# Substitutions in an antibody Fv directed at a Pseudomonas integrase

The target is an integrase from Pseudomonas.

Target sequence: MAIKLKRSNLQEDKYVYTWKRDKGDGKYIGPLDRAKVDKDEGYEVLEFIENLMNVHRKDKLSDVHAVENVLHAPELSTVVSRSDLNIVAKAALRW

Starting Fv, numbered sequentially along each chain: VH: EVQLVESGGGLMRPGGSLKLSCAASGFTFSDYAMSWVRQTPEKRLEWVAYILEDGSAAYYADTEKGRFTISRDNAKNTLYLQLSSLKIEDTAMYYCVRVETKHNVLDYWGQGTSVTVSS VL: DIKMTQSPSSMYASLGERVTFTCKASQDVGDAVSWFQQRPGKSPKTLIYRTTNLLDGVPSRFSGSGSGQDYSLTISSLEYEDMGVYFCLQTQLRPLTFGGGTKLELK

Here is the predicted structure of the unmutated complex.
């Protein structure tokens, strides 16, 4: 069964996110930019993690946090393409 | 018009406790996160604590010490900061700050309430 | 913790001059930088959020720029009311950390 993630699954004691679709944003209805991931936008981070975990059949909270930590690794600060991040995260986590 | 009015500061001895209040008006209080920021006598700004719009989570600069507790009462439009086990280095002007969370903007600051800790 | 370094600690400028404040982060903080003005005897006032965005009511002579570890606030033409101390803040990681401030004095 596909997992669904929510805001409380992220490590907000470590990472400061913006939540652009909260309160008065309306529903996001445009095409998702599939080329890059905004690592500071909480909904984009959730979507990336959710998709990667579903592909690799992961479902633990610890898996969410592991992907989240990879996304924010200082050595990856210039790696923002979705395709590169999928590759790097899979390799780092040995998925 | 947005107003944030802090109160509850004073002169304290080390080891004492104090509860600061911030009365909010001119906006829908429950739509915003809130923060405390203090300014030392040396004029350095230090982030102290942050609380979500509904009060469901709070974050602290002083996590290893556990001496401060941020809370809010959305029915009273009031933010609180409980200071415990006060130290001389807690001497500062304490500011109530409104936080807009779509962009993480510390967008309005109160006038501050002064806390002095001396023996 | 991320250290935000502002230098110099003070500077002098004349009315009408272009003034630039700098802030250096100890690591990449993306666009998560804000700028504040504190006039003598007053509480801080927010000018800029997310590096380049002016808060409503902030005069257009203020602008922000930067990326990575290096950030700037610029006043295009200095006015009397701009006197005070300017602080930067990073909001990329907790704890949130401020720079030490730069005091702007008029000649």
């Amino acid at each position: 069964m596909a997992i669904k993630l929510k805001r409380s699954n992220l490590q907000e004691d470590k990472y400061v996110y913006t939540w652009k679709r909260d309160k008065g944003d309306g529903k996001y209805i445009g095409p998702l930019d599939r080329a890059k991931v905004d690592k500071d936008e909480g909904y984009e981070v959730l979507e990336f993690i959710e998709n990667l975990m579903n592909v690799h059949r992961k479902d633990k909270l610890s898996d969410v946090h592991a992907v989240e930590n990879v996304l924010h690794a200082p050595e990856l600060s210039t790696v923002v393409s979705r395709s590169d991040l999928n590759i790097v995260a899979k390799a780092a986590l040995r998925w | 018009e947005v107003q944030l009015v802090e109160s509850g500061g004073g002169l304290m001895r080390p080891g004492g406790s104090l509860k600061l209040s911030c009365a909010a008006s001119g906006f829908t209080f429950s739509d915003y996160a809130m923060s405390w920021v203090r300014q030392t006598p040396e004029k350095r700004l230090e982030w102290v604590a942050y609380i979500l719009e509904d009060g469901s989570a709070a974050y602290y600069a002083d996590t290893e010490k556990g001496r401060f507790t941020i809370s809010r009462d959305n029915a009273k439009n009031t933010l609180y900061l409980q200071l415990s086990s006060l130290k001389i280095e807690d001497t500062a002007m304490y500011y109530c700050v409104r936080v807009e969370t779509k962009h993480n903007v510390l967008d309005y600051w109160g006038q501050g309430t002064s806390v002095t800790v001396s023996s | 913790d991320i250290k935000m370094t502002q230098s110099p600690s003070s500077m002098y400028a004349s009315l009408g001059e272009r003034v630039t404040f700098t802030c250096k982060a100890s690591q990449d903080v993306g666009d998560a930088v804000s700028w504040f003005q504190q006039r003598p005897g007053k509480s801080p006032k927010t000018l800029i959020y997310r590096t380049t965005n002016l808060l409503d009511g902030v005069p257009s002579r203020f602008s922000g720029s930067g990326s990575g570890q290096d950030y700037s606030l610029t006043i295009s033409s200095l006015e009397y009311e701009d006197m005070g101390v300017y602080f930067c803040l990073q909001t990329q990681l907790r704890p949130l950390t401020f720079g030490g401030g730069t005091k702007l004095e008029l000649k």

All structures and effects on binding described here are computed predictions, not measurements.

## 1. H:Y32Q + L:R50N

If the binder is given H:Y32Q + L:R50N, it is predicted to bind the target worse. (H: and L: mark its heavy and light chains; unprefixed residues are the target's.) Neither H:Tyr32 nor L:Arg50 keeps a steady contact with the target, yet the mutant cannot be placed reliably, so the contacts do not explain the loss. The starting design remains the reference, the best design so far.

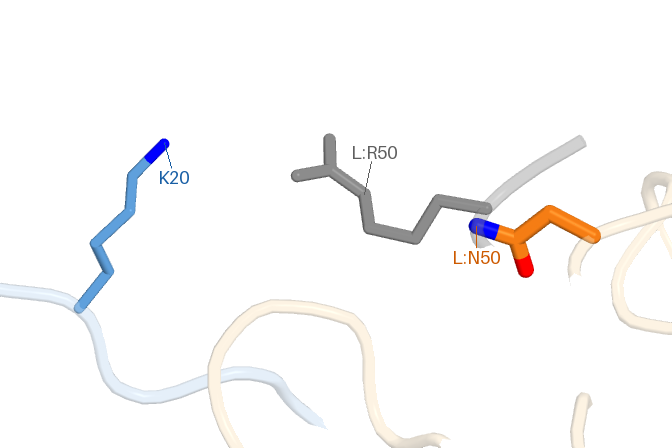
L:R50N with target Lys20, showing the old side chain in gray, the new one in orange and the target in blue. Each close-up shows one of several predicted models, with close polar atoms joined by dashes; the text follows the consensus of the predictions, so the two can differ.

## 2. H:E53R + H:Y59P

The H:E53R + H:Y59P mutant looks like a step backward in the prediction. In the reference, H:Tyr59 rests against Glu12 and Asp13, while H:Glu53 has no steady partner. The mutant has no dependable binding mode. Proline removes the aromatic ring and constrains the backbone, which may be the cause, but the charge reversal could also contribute.

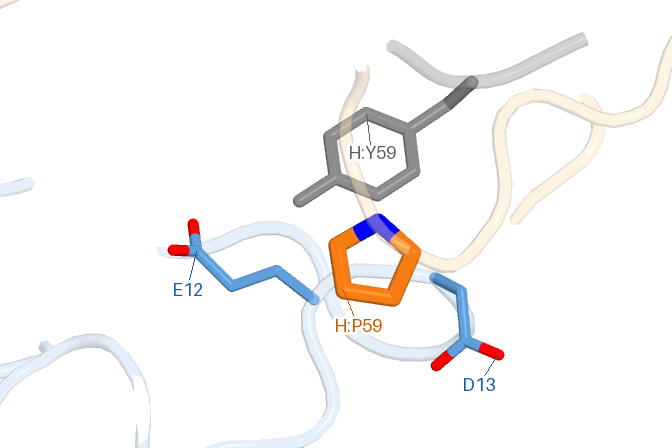
H:Y59P overlaid on the reference pose, with target Glu12 and Asp13.

## 3. H:T101D + L:T91L

Against the target, H:T101D + L:T91L makes for a far better predicted binder. H:Thr101, in CDR-H3, only grazes Thr18 and Trp19. H:Asp101 instead forms salt bridges with Arg7 and Arg21 and a main-chain hydrogen bond with Trp19. Arg21 also gains a salt bridge to H:Glu53, and its backbone a hydrogen bond from H:Lys102.

L:Leu91 brushes Val16 just as threonine does. A carboxylate placed among basic side chains is therefore the likelier source of the gain, although neither substitution is tested alone. This mutant becomes the reference.

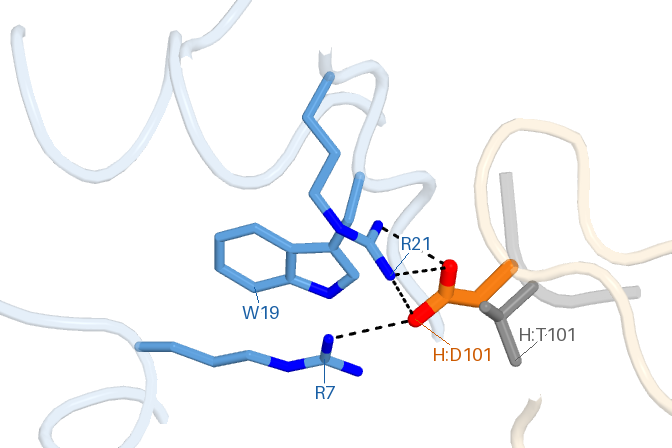
H:T101D with target Arg7, Trp19 and Arg21.

## 4. H:V99A + H:D101S

Given H:V99A + H:D101S, the binder is expected to bind far worse. H:Val99 has no consistent target contact, whereas H:Asp101 bridges Arg7 and Arg21. Neutral serine cannot supply that charge, which plausibly explains why the mutant finds no convincing position. Alanine might also disturb the base of the loop.

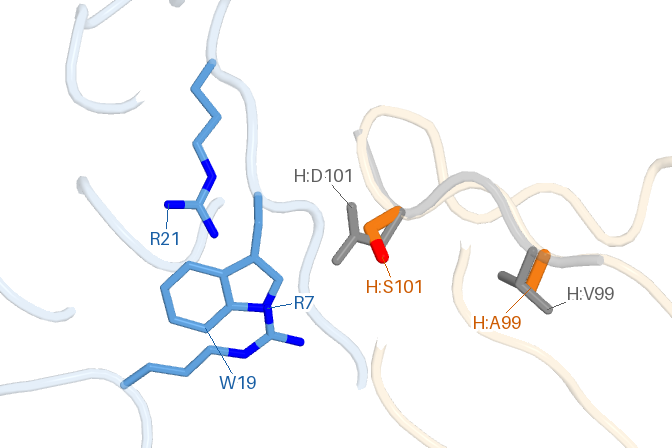
H:D101S and H:V99A with target Arg7, Trp19 and Arg21.

## 5. H:K102T + L:R94H

As modelled, the H:K102T + L:R94H mutant looks like a step backward. H:Thr102 lies against Trp19 and Lys20 but lacks the lysine's hydrogen bond to the Arg21 backbone. In CDR-L3, L:His94 keeps the arginine's bond to the Glu12 backbone and loses those to Lys14 and Tyr15, while L:Leu93 parts from Tyr15. The shorter side chains seem to hold the target's backbone less well.

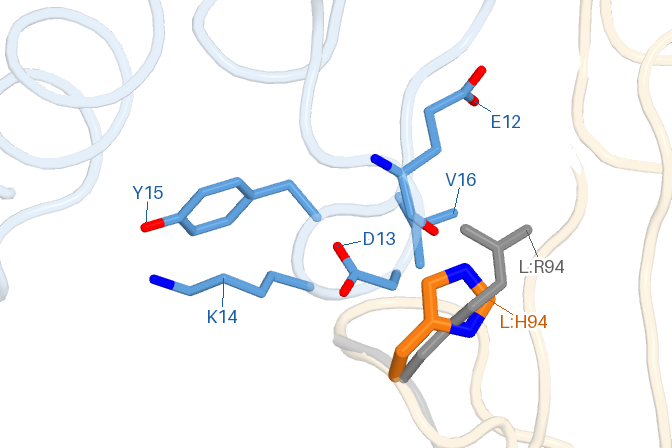
L:R94H with the target stretch from Glu12 to Val16.

## 6. H:L52R + H:H103D

H:L52R + H:H103D is predicted to make for a better binder. H:Leu52 only skims Arg7, as H:His103 does Thr18 and Lys20. Now H:Arg52 reaches from CDR-H2 to form a salt bridge with Glu12, and H:Asp103 forms one with Lys20. H:Lys102 trades its hydrogen bond to Arg21 for one between its own backbone and Lys20. The new ion pairs apparently outweigh the cost of laying H:Arg52 against the like-charged Arg7. Both substitutions enter the reference.

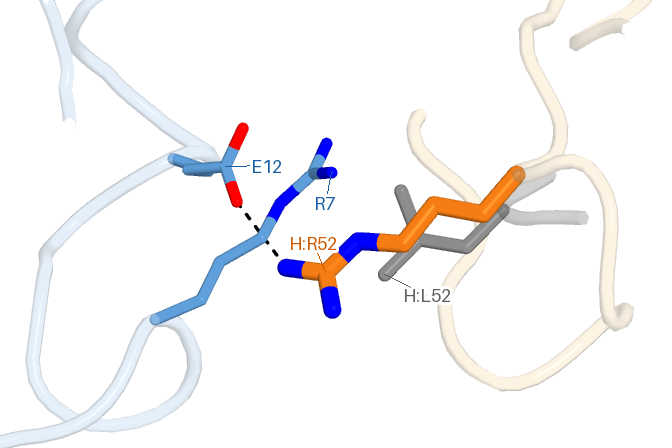
H:L52R with target Arg7 and Glu12.

## 7. H:D103T + L:R94T

If the binder receives H:D103T + L:R94T, it is predicted to bind far worse. Threonine cannot replace the salt bridge from H:Asp103 to Lys20, and it lacks the reach of L:Arg94, which contacts Glu12, Asp13, Lys14 and Val16. The mutant's placement is uncertain, perhaps because separate parts of the interface weaken together.

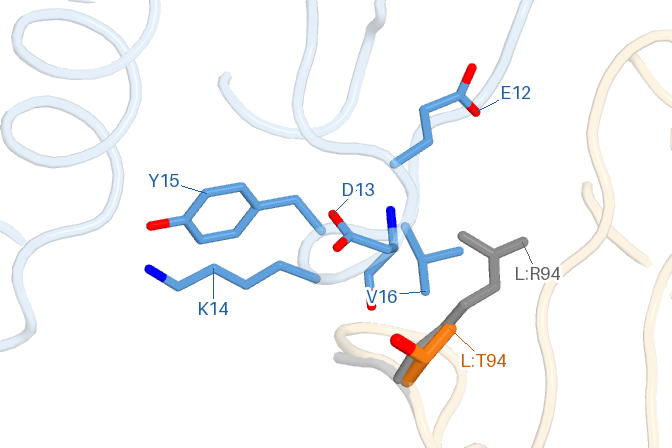
L:R94T overlaid on the reference pose, with target Glu12 to Val16.

## 8. H:E100Y + H:D101W

The H:E100Y + H:D101W mutant looks like a large step backward in predicted binding. H:Glu100 has no steady partner, but H:Asp101 by now pairs with Lys23 as well as Arg7 and Arg21. No reliable complex emerges for the mutant. Tryptophan, like serine in mutant 4, removes the charge, suggesting that this basic cluster favors a carboxylate.

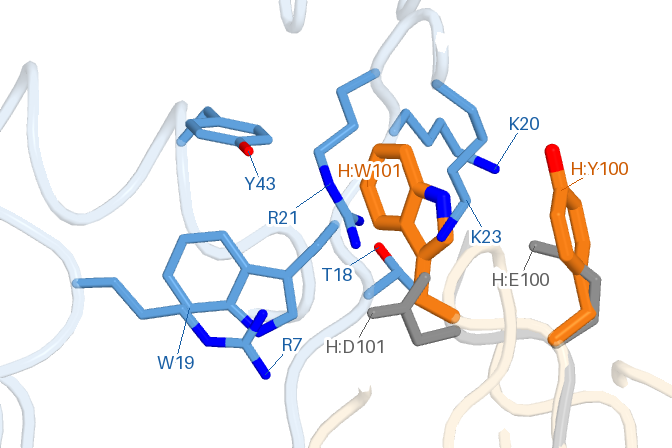
H:D101W and H:E100Y overlaid on the reference pose, with target residues including Arg7, Trp19, Arg21 and Lys23.

## 9. H:N104E + L:D31S

Against the target, H:N104E + L:D31S makes for a far worse modelled binder. In the reference, H:Asn104 hydrogen-bonds to the Tyr17 backbone, and L:Asp31 sits near the like-charged Asp40. Serine should ease that repulsion, so suspicion falls on glutamate, which is longer than asparagine and lacks its hydrogen-bond donor. This is tentative, since the mutant's binding mode is unresolved.

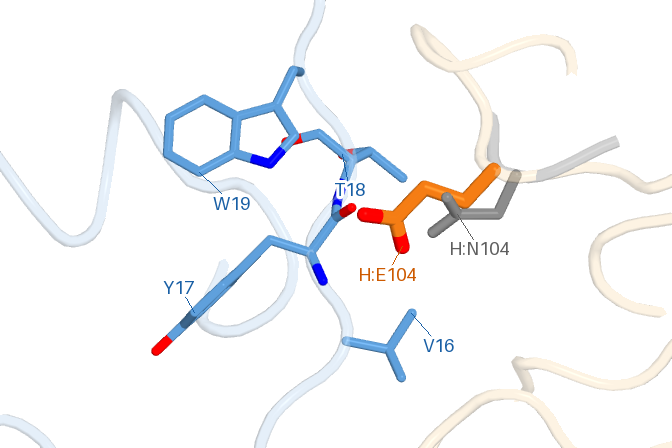
H:N104E overlaid on the reference pose, with target Val16 to Trp19.

## 10. H:Y59H + L:L93W

With H:Y59H + L:L93W, the binder is expected to bind far worse. Histidine offers Glu12 and Asp13 a smaller ring than H:Tyr59 does, while tryptophan may be too bulky where L:Leu93 meets Tyr15. Either change could spoil the fit, and the mutant is not positioned well enough to tell which.

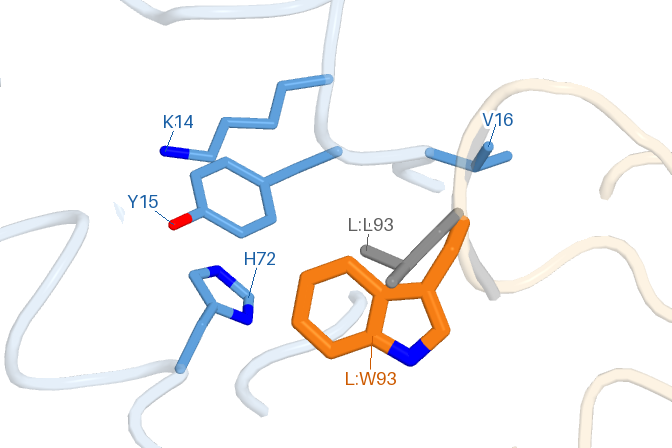
L:L93W overlaid on the reference pose, with target Lys14, Tyr15, Val16 and His72.

## 11. H:D31E + L:Q92F

In the prediction, the H:D31E + L:Q92F mutant looks like a step backward. H:Asp31, in CDR-H1, hydrogen-bonds to Lys23 through its backbone, whereas H:Glu31 makes only glancing contact. L:Phe92 retains the main-chain bond that L:Gln92 makes with Val16. The lost bond to Lys23 is the visible difference, though a cost from the phenyl ring cannot be excluded.

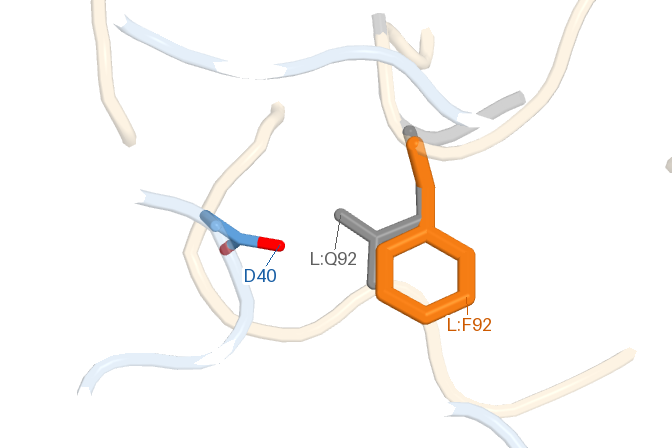
L:Q92F with target Asp40.

## 12. H:D103W + L:D31G

H:D103W + L:D31G is computed to make for a far worse binder. H:Trp103 leans on Lys20 without the aspartate's salt bridge, and the H:Lys102 backbone loses its bond to the same lysine. The light chain seems to benefit: glycine removes the repulsion with Asp40, and L:Arg50 leaves Lys20 to pair with Asp40. The loss thus points to the polar contacts at Lys20, in line with mutant 7, although glycine may also loosen CDR-L1.

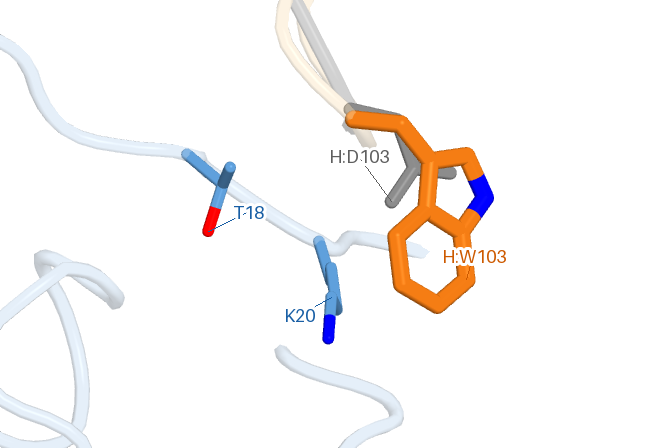
H:D103W with target Thr18 and Lys20.

## 13. H:Y59T + L:L93D

If given H:Y59T + L:L93D, the binder is predicted to bind far worse. Threonine removes the ring that covers Glu12 and Asp13, and aspartate puts a charge where leucine offers Tyr15 a nonpolar surface. The mutant has no well-defined placement. As in mutant 10, disrupted packing is a reasonable inference, but the two positions again change together.

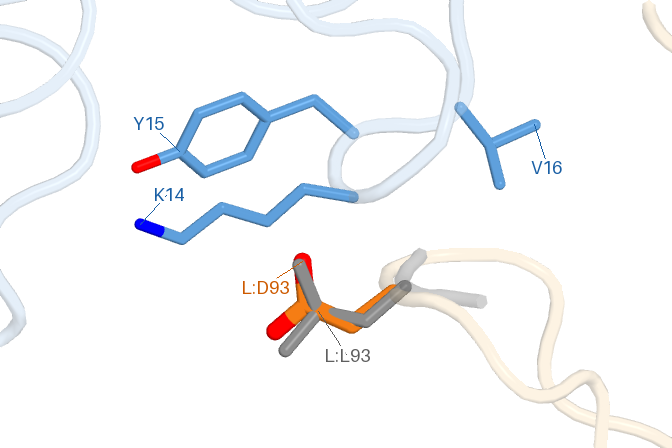
L:L93D overlaid on the reference pose, with target Lys14, Tyr15 and Val16.

## 14. H:E100D + L:L55A

The H:E100D + L:L55A mutant looks like an improvement in predicted binding. H:Asp100 lightly touches Lys23, where the longer glutamate has no steady contact, and neighboring H:Asp101 now settles against Trp19. Neither L:Leu55 nor L:Ala55 engages the target. CDR-H3 may be seated a little differently, but these small changes do not fully explain the gain. This mutant becomes the reference.

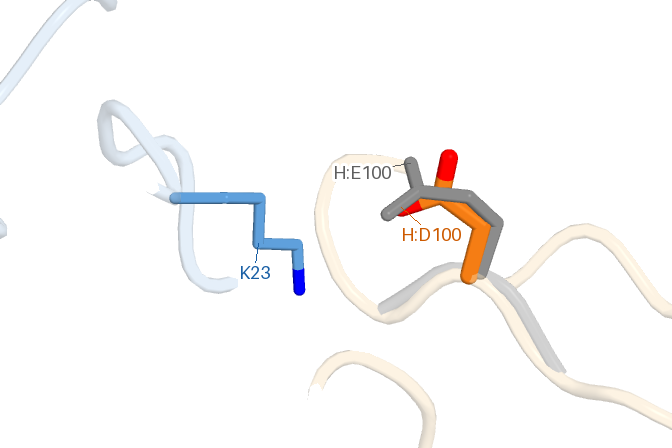
H:E100D with target Lys23.

## 15. H:K102D + H:D103E

Against the target, H:K102D + H:D103E makes for a far worse predicted binder. In the reference, both H:Lys102 and H:Asp103 hold Lys20. The mutant docks differently, with H:Asp102 against Lys6 and H:Glu103 lacking a steady partner. Extra negative charge thus seems no help in itself; its position and reach probably matter.

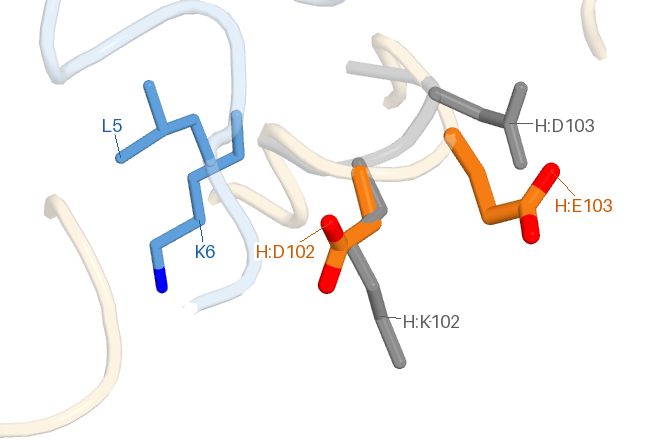
H:K102D and H:D103E with target Leu5 and Lys6, the reference binder overlaid on the mutant's pose.

## 16. H:E53F + L:L91F

Given H:E53F + L:L91F, the binder is expected to bind far worse. H:Phe53 exchanges the glutamate's salt bridge to Arg21 for faint contact with Arg7 and Arg21. H:Lys102 loses its backbone bond to Lys20 and ends up near the like-charged Arg21, and H:Asp101 no longer rests against Trp19. L:Phe91 grazes Val16 as leucine does, so the missing carboxylate is the more evident explanation.

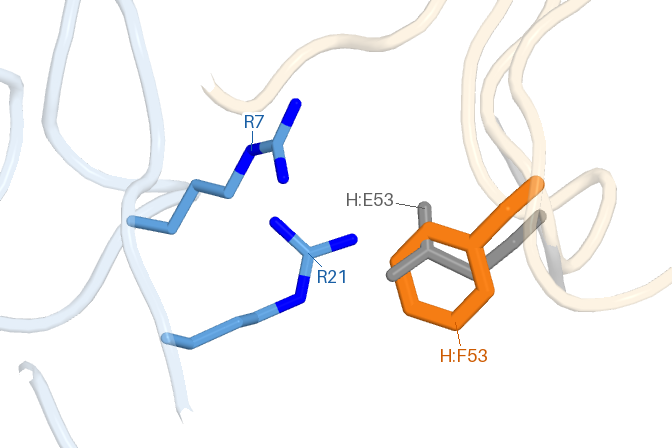
H:E53F with target Arg7 and Arg21.

## The resulting design

The best design is mutant 14, predicted to bind far better than the start. It carries H:L52R + H:E100D + H:T101D + H:H103D + L:L55A + L:T91L.

Final sequence: VH: EVQLVESGGGLMRPGGSLKLSCAASGFTFSDYAMSWVRQTPEKRLEWVAYIREDGSAAYYADTEKGRFTISRDNAKNTLYLQLSSLKIEDTAMYYCVRVDDKDNVLDYWGQGTSVTVSS VL: DIKMTQSPSSMYASLGERVTFTCKASQDVGDAVSWFQQRPGKSPKTLIYRTTNLADGVPSRFSGSGSGQDYSLTISSLEYEDMGVYFCLQLQLRPLTFGGGTKLELK

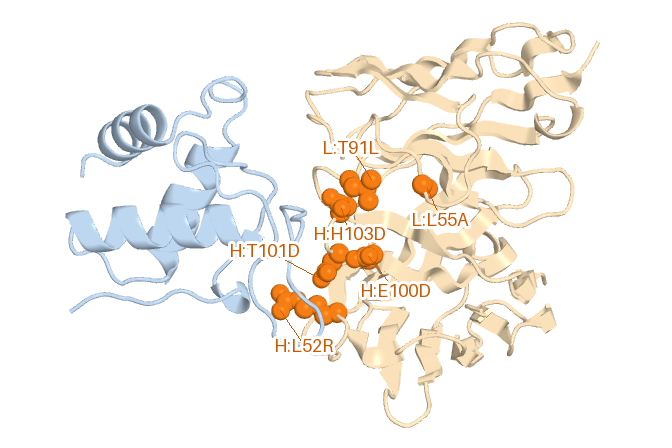
The final complex, with the target pale blue, the binder pale orange and side chains that differ from the start as orange spheres.

## What this target wants from a binder

Because substitutions come in pairs, preferences at single positions are inferences. The predictions chiefly favor well-placed carboxylates facing the target's basic residues: H:Asp101 for Arg7, Arg21 and Lys23, H:Asp103 for Lys20, and H:Glu53 for Arg21. Hydrogen bonds from H:Asp31, H:Lys102 and H:Asn104 support them.

Along the loop from Glu12 to Val16, the predictions favor long basic side chains (H:Arg52 and L:Arg94), an aromatic ring (H:Tyr59) and a medium-sized nonpolar group (L:Leu93), with L:Gln92 pairing to the Val16 backbone.

They disfavor neutralizing the salt-bridging acids, shortening L:Arg94, replacing H:Tyr59 or L:Leu93, and putting further acids in place of H:Lys102 or H:Asn104.